Designing a minibinder against a Tox-PL-2 domain-containing protein

The target is a Tox-PL-2 domain-containing protein from Cyanophyceae.

Target sequence: MKYLTLKQKQYLAEIANSYANLQCVQCAVAIKNYLQLVGIQGKLITINTQADLDYRNCFLYDDSIGGDAISETGYHEGVMVIIDGIEIVFDNHHPQGVAKVEWLANFQFFGKIHLGQELIVIEENF

Starting binder sequence: MDAREERFERSLRAALEAYLADPGMTADEFYEAVKDRFRPPLASFSRDQLRRYIKFLYDFAKLVARER

This is the structural model for those sequences.
């Protein structure tokens, strides 16, 4: 199993920094493509608030950022890599990475806050 | 539609009307302008829950206005 070098982690952060709010899919694809190019395994993590079932769930917020919604469809993506035995996720708002548990815990949406609903989380190996 | 859904729909309509009256408002300005007008879904809403509820209404009103 290959691990990210410091330079590869720095380049990964540069990739993530190049994507604006609402560009999560493009960011995740770019990070995944880079990791595959350098032979590092990871997971594509998709999260979904089920806004198709309840339109009140269309805005996704990230408490680590605050402010504007990071999704207007209830859909978001990030890329998870193991770093020093820890599951670390990179997305367009976390170019330096964040622990997966913290990343998931920081997401907020109407259904979670007011109706006791939970995110749908799907993980795909690559 | 039950009473909770009807209250939400009225809140959403009121939020849209308030936003359209002054679409230049920030989220914080909107909150201060309307925080005493809306009846939250739960009678015991914390201040944080009320702020998030109003933030949602603001963002939804902005989305609807943008799509028109």

Every structure and outcome here is a computed prediction, and none is a measurement.

1. How would predicted binding shift if the binder took on glutamate in place of Arg4? Result: It would probably strengthen. Position 4, in the binder's first helix, keeps no steady contact with the target before or after the charge reversal, so contacts do not explain the gain. The variant becomes the incumbent, the best design so far and the base for the next round.

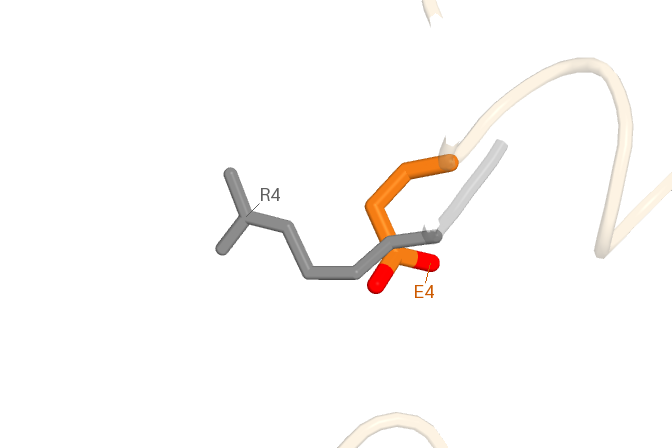
Glutamate (orange) in place of binder Arg4 (gray), with no target residue (blue in other close-ups) near enough to draw. Here and below, any dashes link polar atoms that lie close in one sampled model; the text follows the consensus of the predictions, so the two can differ.

2. Is the variant with methionine in place of Tyr53 predicted to be a stronger binder? Result: No, a weaker one. Both side chains reach from the binder's third helix to target Phe110 and His114, but binder Pro41 and Leu42 now lose touch with that histidine. The rigid ring may organize this patch better than a flexible chain does.

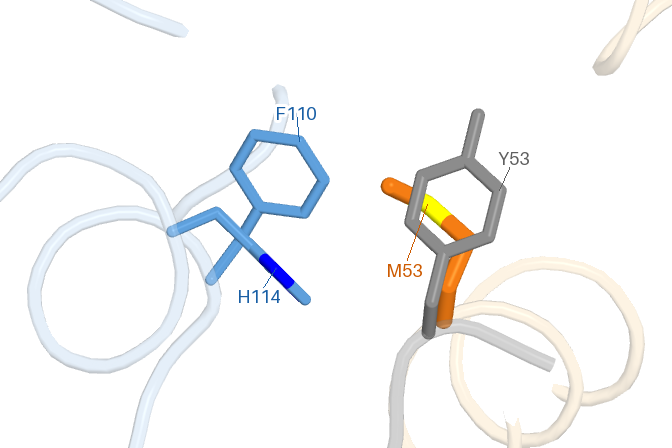
Methionine in place of binder Tyr53, with target Phe110 and His114.

3. Do tyrosine in place of Glu9 and lysine in place of Arg66 give the binder better predicted affinity than the incumbent has? Result: No, poorer. The first helix loses Glu9's hydrogen bond to target Tyr55, and the third loses Arg66's salt bridge to target Glu72. Neither replacement finds a lasting partner, so either loss could be responsible.

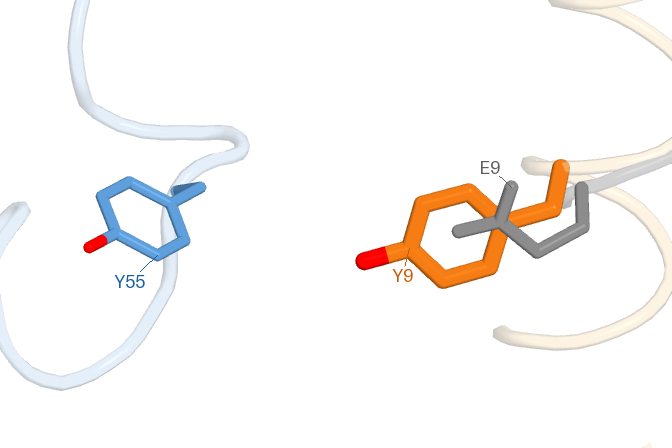
Tyrosine in place of binder Glu9, with target Tyr55.

4. How would predicted binding shift with arginine in place of Lys55 and tyrosine in place of Asp59 in the binder's third helix? Result: It would likely weaken greatly. In the incumbent, Lys55 lies against target Tyr61 and hydrogen-bonds to the backbone of target Gly67, while Asp59 touches target Phe59 and hydrogen-bonds to target Tyr61. Removing Asp59 might ease repulsion from nearby target Asp68, yet the variant cannot be placed reliably on the target, leaving the cause open.

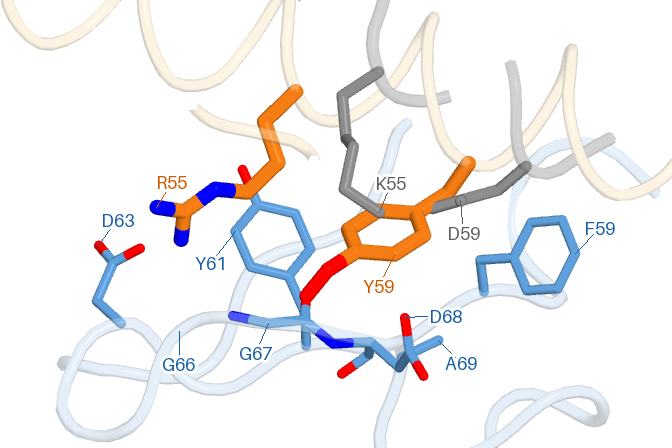
Arginine in place of binder Lys55 and tyrosine in place of Asp59, with target Phe59, Tyr61, Gly67 and Asp68.

5. Is the binder with asparagine in place of Arg52 and isoleucine in place of Arg66 expected to be stronger? Result: No, far weaker. These third-helix arginines form salt bridges with target Asp63 and Glu72, respectively. Neutral replacements cannot keep that charge pairing, which may be why no dependable bound arrangement emerges.

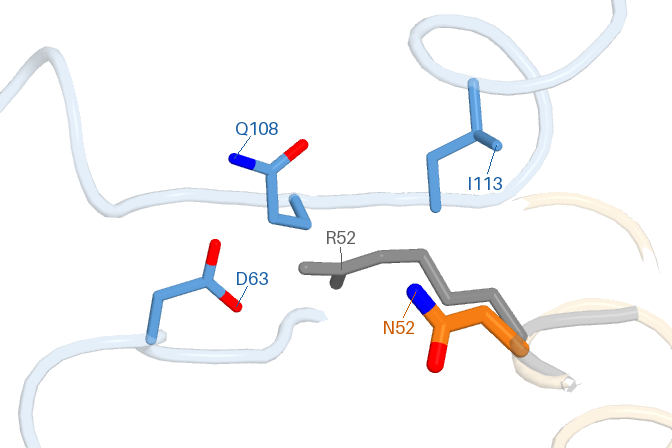
Asparagine in place of binder Arg52, overlaid on the incumbent's pose, with target Asp63, Gln108 and Ile113.

6. Do arginine in place of Lys55 and methionine in place of Phe56 improve the binder's predicted affinity? Result: Yes, and both substitutions carry forward. Binder Arg55 keeps the backbone hydrogen bond to target Gly67, leaves target Tyr61 and adds a salt bridge to target Asp68. Where binder Phe56 met target Arg56, Phe59 and Phe110, Met56 settles among target Tyr61, Phe109, Phe110 and Ile113. The binder shifts, pairing its Glu5 with target Arg56 and moving its Phe8 from target Tyr55 to His114 and Leu115. Charge pairing and flexible hydrophobic packing may both help, but cannot be separated. Since Arg55 is tolerated here, suspicion for round 4 falls on the tyrosine.

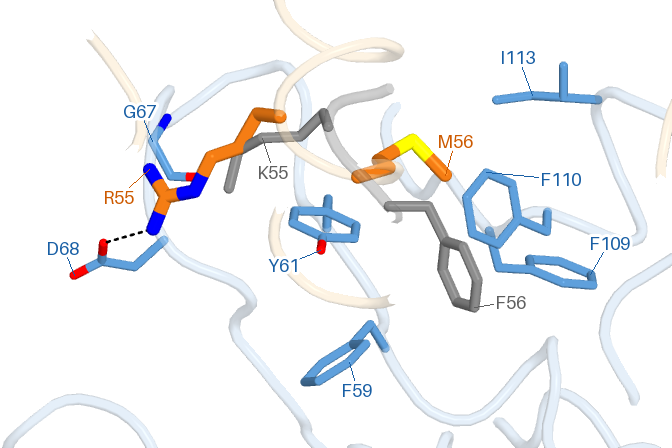
Arginine in place of binder Lys55 and methionine in place of Phe56, with target Tyr61, Gly67, Asp68, Phe109, Phe110 and Ile113.

7. How would predicted binding shift if the binder took on phenylalanine in place of both Leu42 and Asp48? Result: It would probably strengthen, making this the incumbent. In a binder loop, Leu42 only grazes target Ile113, whereas Phe42 rests against it. In the third helix, Asp48 has no steady partner, whereas Phe48 lies on target Asp63 and Gly66. The rings probably bury more surface, though neither can be credited alone.

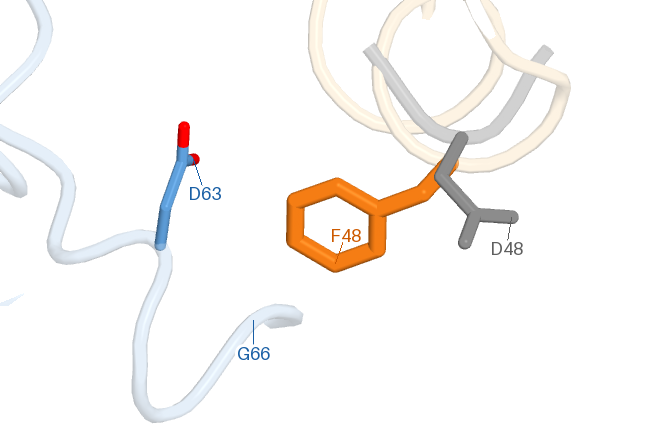
Phenylalanine in place of binder Asp48, with target Asp63 and Gly66.

8. Is the variant with valine in place of Leu12 and aspartate in place of Glu67 modelled as a stronger binder? Result: No, a much weaker one. Leu12 reaches from the binder's first helix to target Arg56 and Phe110, and the shorter valine loses both. Binder position 67 holds no steady contact either way, so lost reach at position 12 is the likelier cause.

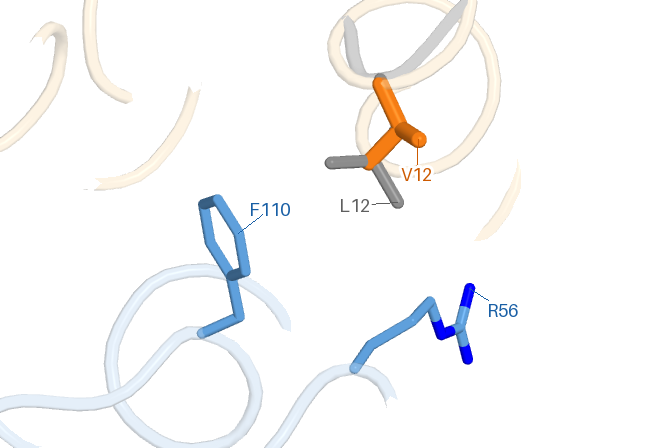
Valine in place of binder Leu12, with target Arg56 and Phe110.

9. Do tyrosine in place of Arg52 and alanine in place of Phe60 give the binder better computed affinity? Result: No, far poorer. Binder Tyr52 trades the salt bridge with target Asp63 for a hydrogen bond and touches target Tyr61, Gln108 and Ile113. Farther along the third helix, Phe60 covers target Tyr55, Arg56, Phe59 and Phe110, while alanine only brushes Phe59. The binder also shifts, breaking its Glu5 salt bridge. Losing either the charge or the large ring could outweigh the new contacts.

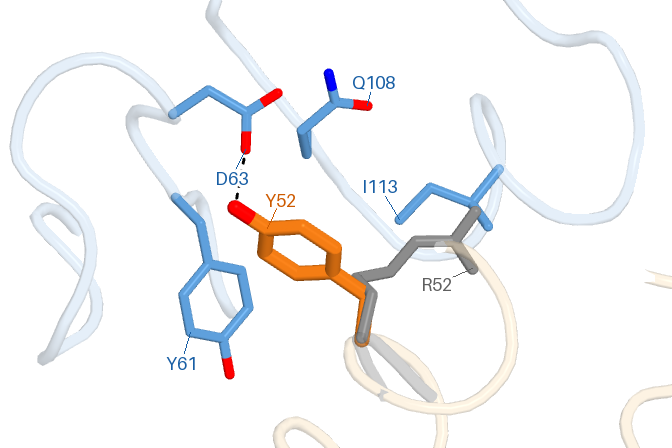
Tyrosine in place of binder Arg52, with the old binder overlaid on the new pose beside target Tyr61, Asp63, Gln108 and Ile113.

10. How would the binder's predicted grip change with glutamate in place of Tyr53 and phenylalanine in place of Met56? Result: It would likely weaken sharply. Binder Glu53 keeps a hydrogen bond to target His114 but loses the ring's packing against target Phe110, Ile113 and His114. Binder Phe56 retains target Tyr61 and Phe110 but misses Phe109 and Ile113. Both substitutions thin the cover over one hydrophobic patch, a plausible reason for the drop.

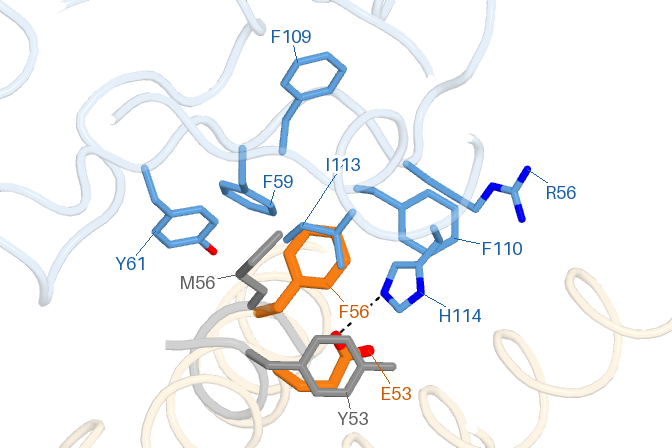
Glutamate in place of binder Tyr53 and phenylalanine in place of Met56, with target Tyr61, Phe109, Phe110, Ile113 and His114.

11. Is the variant with isoleucine in place of Ala14 predicted to be a stronger binder? Result: No, a weaker one. Neither residue at this first-helix position engages the target steadily, yet binder Pro41 loses contact with target Ile113 and His114. The added bulk may disturb the binder's own packing, but direct contacts offer no explanation.

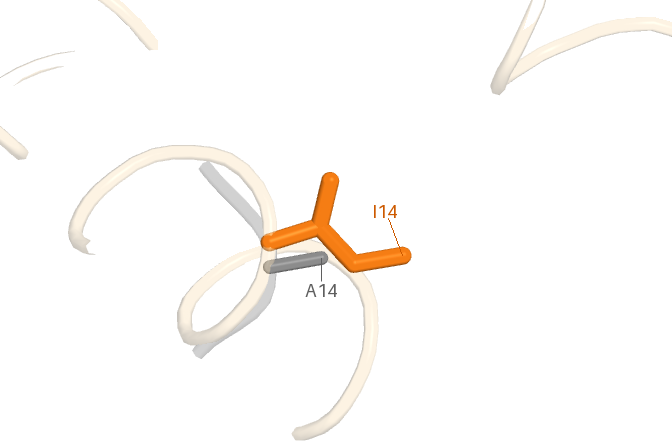
Isoleucine in place of binder Ala14, with no target residue near enough to draw.

12. Does aspartate in place of Phe60 give the binder better expected affinity than the incumbent has? Result: No, far poorer, with no trustworthy placement on the target. A small, charged group replaces the ring that lies against target Tyr55, Arg56, Phe59 and Phe110. Despite the arginine, this largely aromatic site appears to need hydrophobic bulk, which also fits round 9.

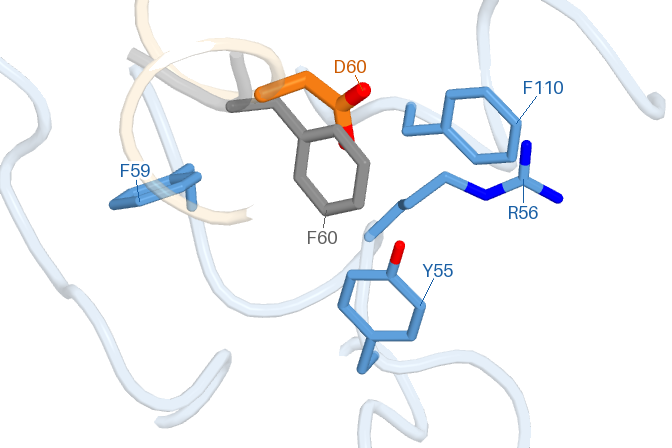
Aspartate in place of binder Phe60, with target Tyr55, Arg56, Phe59 and Phe110.

13. How would predicted binding shift if the binder took on asparagine in place of Arg52 and tryptophan in place of Asp59? Result: It would likely weaken greatly. The bound arrangement is too uncertain to read. Asparagine cannot form the salt bridge to target Asp63, and bulky tryptophan lacks the carboxylate suited to hydrogen-bonding with target Tyr61, so either substitution could do the damage.

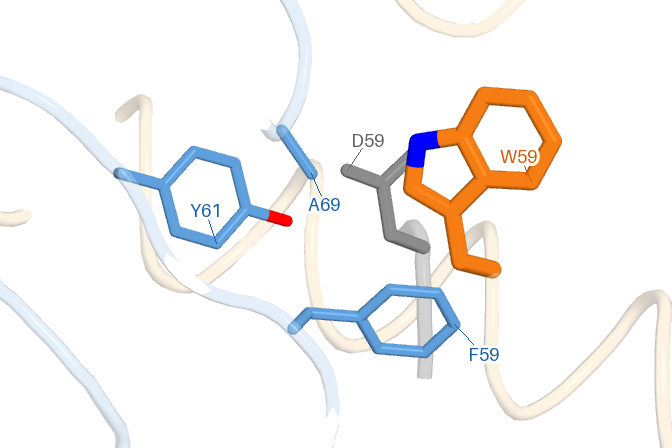
Tryptophan in place of binder Asp59, with target Phe59, Tyr61 and Ala69.

14. Is the variant with methionine in place of Leu63 a stronger binder? Result: No, it is predicted to bind about as well, and the incumbent stays. Leu63, in the binder's third helix, touches target Phe59, and methionine also reaches target Tyr55 and Cys58. The extra contacts bring no clear gain, perhaps because ordering a more flexible chain has a cost.

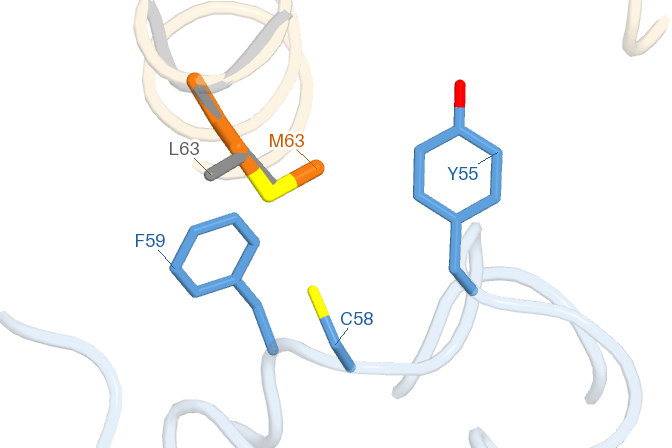
Methionine in place of binder Leu63, with target Tyr55, Cys58 and Phe59.

15. Do isoleucine in place of Leu12 and glutamine in place of Tyr53 improve the binder's modelled affinity? Result: No, it is much poorer. Like valine earlier, isoleucine loses target Arg56 and Phe110, suggesting that leucine's shape matters as well as its size. Glutamine, like glutamate, keeps the hydrogen bond to target His114 without the ring's packing. Both losses may contribute.

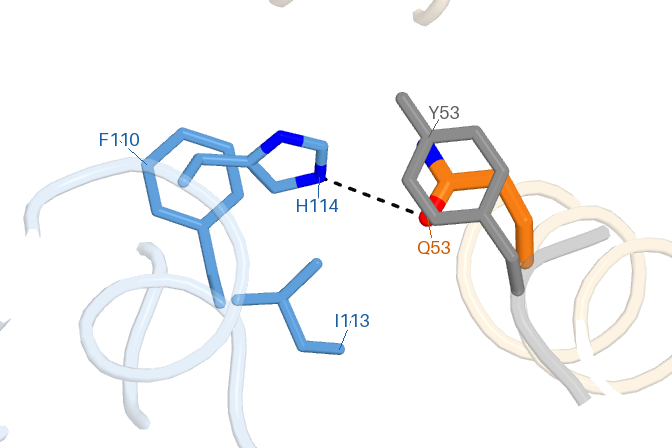
Glutamine in place of binder Tyr53, with target Phe110, Ile113 and His114.

16. How would predicted binding shift with glutamate in place of the binder's Arg52 and alanine in place of its Asp59? Result: It would probably weaken severely. No reliable complex emerges to show new contacts. Glutamate would set a negative charge near target Asp63, turning attraction into repulsion, and alanine's side chain cannot hydrogen-bond to target Tyr61. Either could explain the fall.

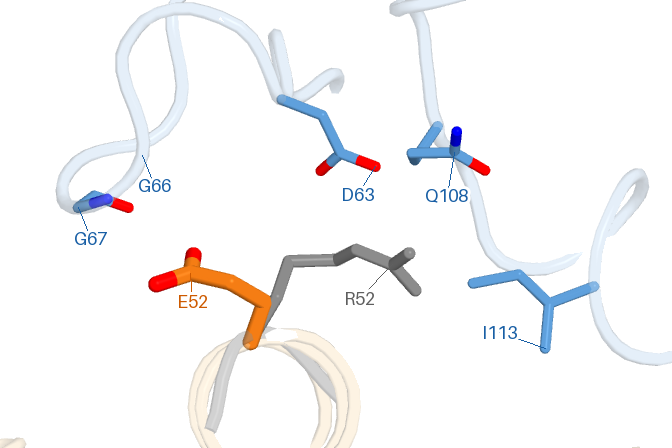
Glutamate in place of binder Arg52, overlaid on the incumbent's pose, with target Asp63, Gly66, Gly67, Gln108 and Ile113.

17. Is the variant with valine in place of Tyr53 expected to be a stronger binder? Result: No, a far weaker one, whose position on the target is uncertain. Valine is hydrophobic but probably too short to span target Phe110, Ile113 and His114, and its side chain cannot hydrogen-bond. It also suits helices poorly. This lone substitution supports the importance of the binder's tyrosine.

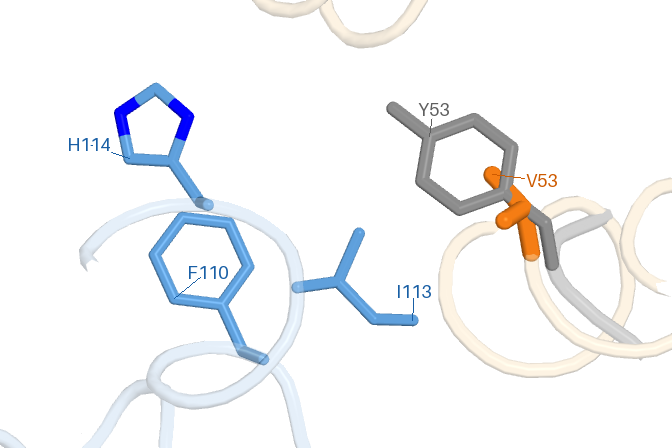
Valine in place of binder Tyr53, with target Phe110, Ile113 and His114.

18. Do tyrosine in place of Asp59 and phenylalanine in place of Leu63 give the binder better predicted affinity? Result: No, far poorer. Binder Tyr59 hydrogen-bonds to target Asp68 but abandons target Phe59 and Tyr61, and binder Arg55 loses its packing against that aspartate. Binder Phe63 touches target Phe59 as leucine does, so binder position 59 is the likelier cause, though it is never changed alone.

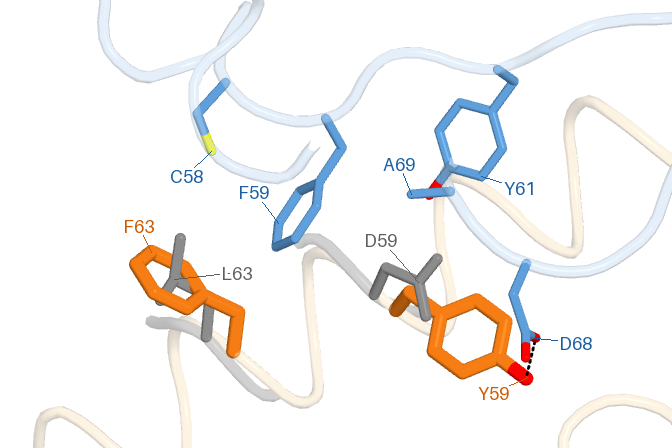
Tyrosine in place of binder Asp59 and phenylalanine in place of Leu63, with target Cys58, Phe59, Tyr61, Asp68 and Ala69.

The best design is the incumbent from round 7, predicted to bind far better than the start, with a confidently modelled interface. It carries Glu4, Phe42, Phe48, Arg55 and Met56.

Final binder sequence: MDAEEERFERSLRAALEAYLADPGMTADEFYEAVKDRFRPPFASFSRFQLRRYIRMLYDFAKLVARER

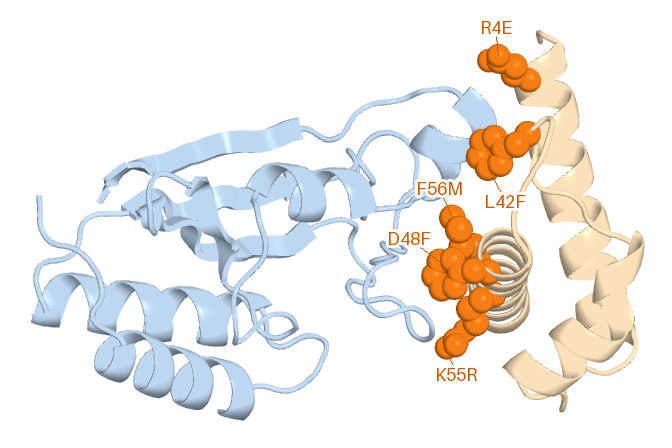
The final complex, with the target pale blue, the binder pale orange and side chains that differ from the start as orange spheres.

The predictions favor a binder that covers the target's hydrophobic surface around Phe59, Tyr61, Phe110, Ile113 and His114, chiefly with its third helix. On the binder, the clearest preferences are for aromatic rings at Tyr53 and Phe60. Paired substitutions also support flexible methionine at 56, leucine at 12 and phenylalanines at 42 and 48, while position 63 accepts leucine or methionine. Binder Phe8 adds broad packing but is untested.

Around that core, the predictions favor matched polar partners: binder Arg52 with target Asp63, binder Arg55 with target Asp68, and binder Asp59 with target Tyr61. Binder Glu5 and Glu9 pair with target Arg56, and glutamate is preferred to arginine at binder position 4 for reasons the contacts do not reveal. The changes to avoid on the binder are removing the ring at 53 or 60, putting valine or isoleucine at 12, adding isoleucine's bulk at 14 and, judging from paired substitutions, giving up the positive charge at 52 or the small acidic side chain at 59.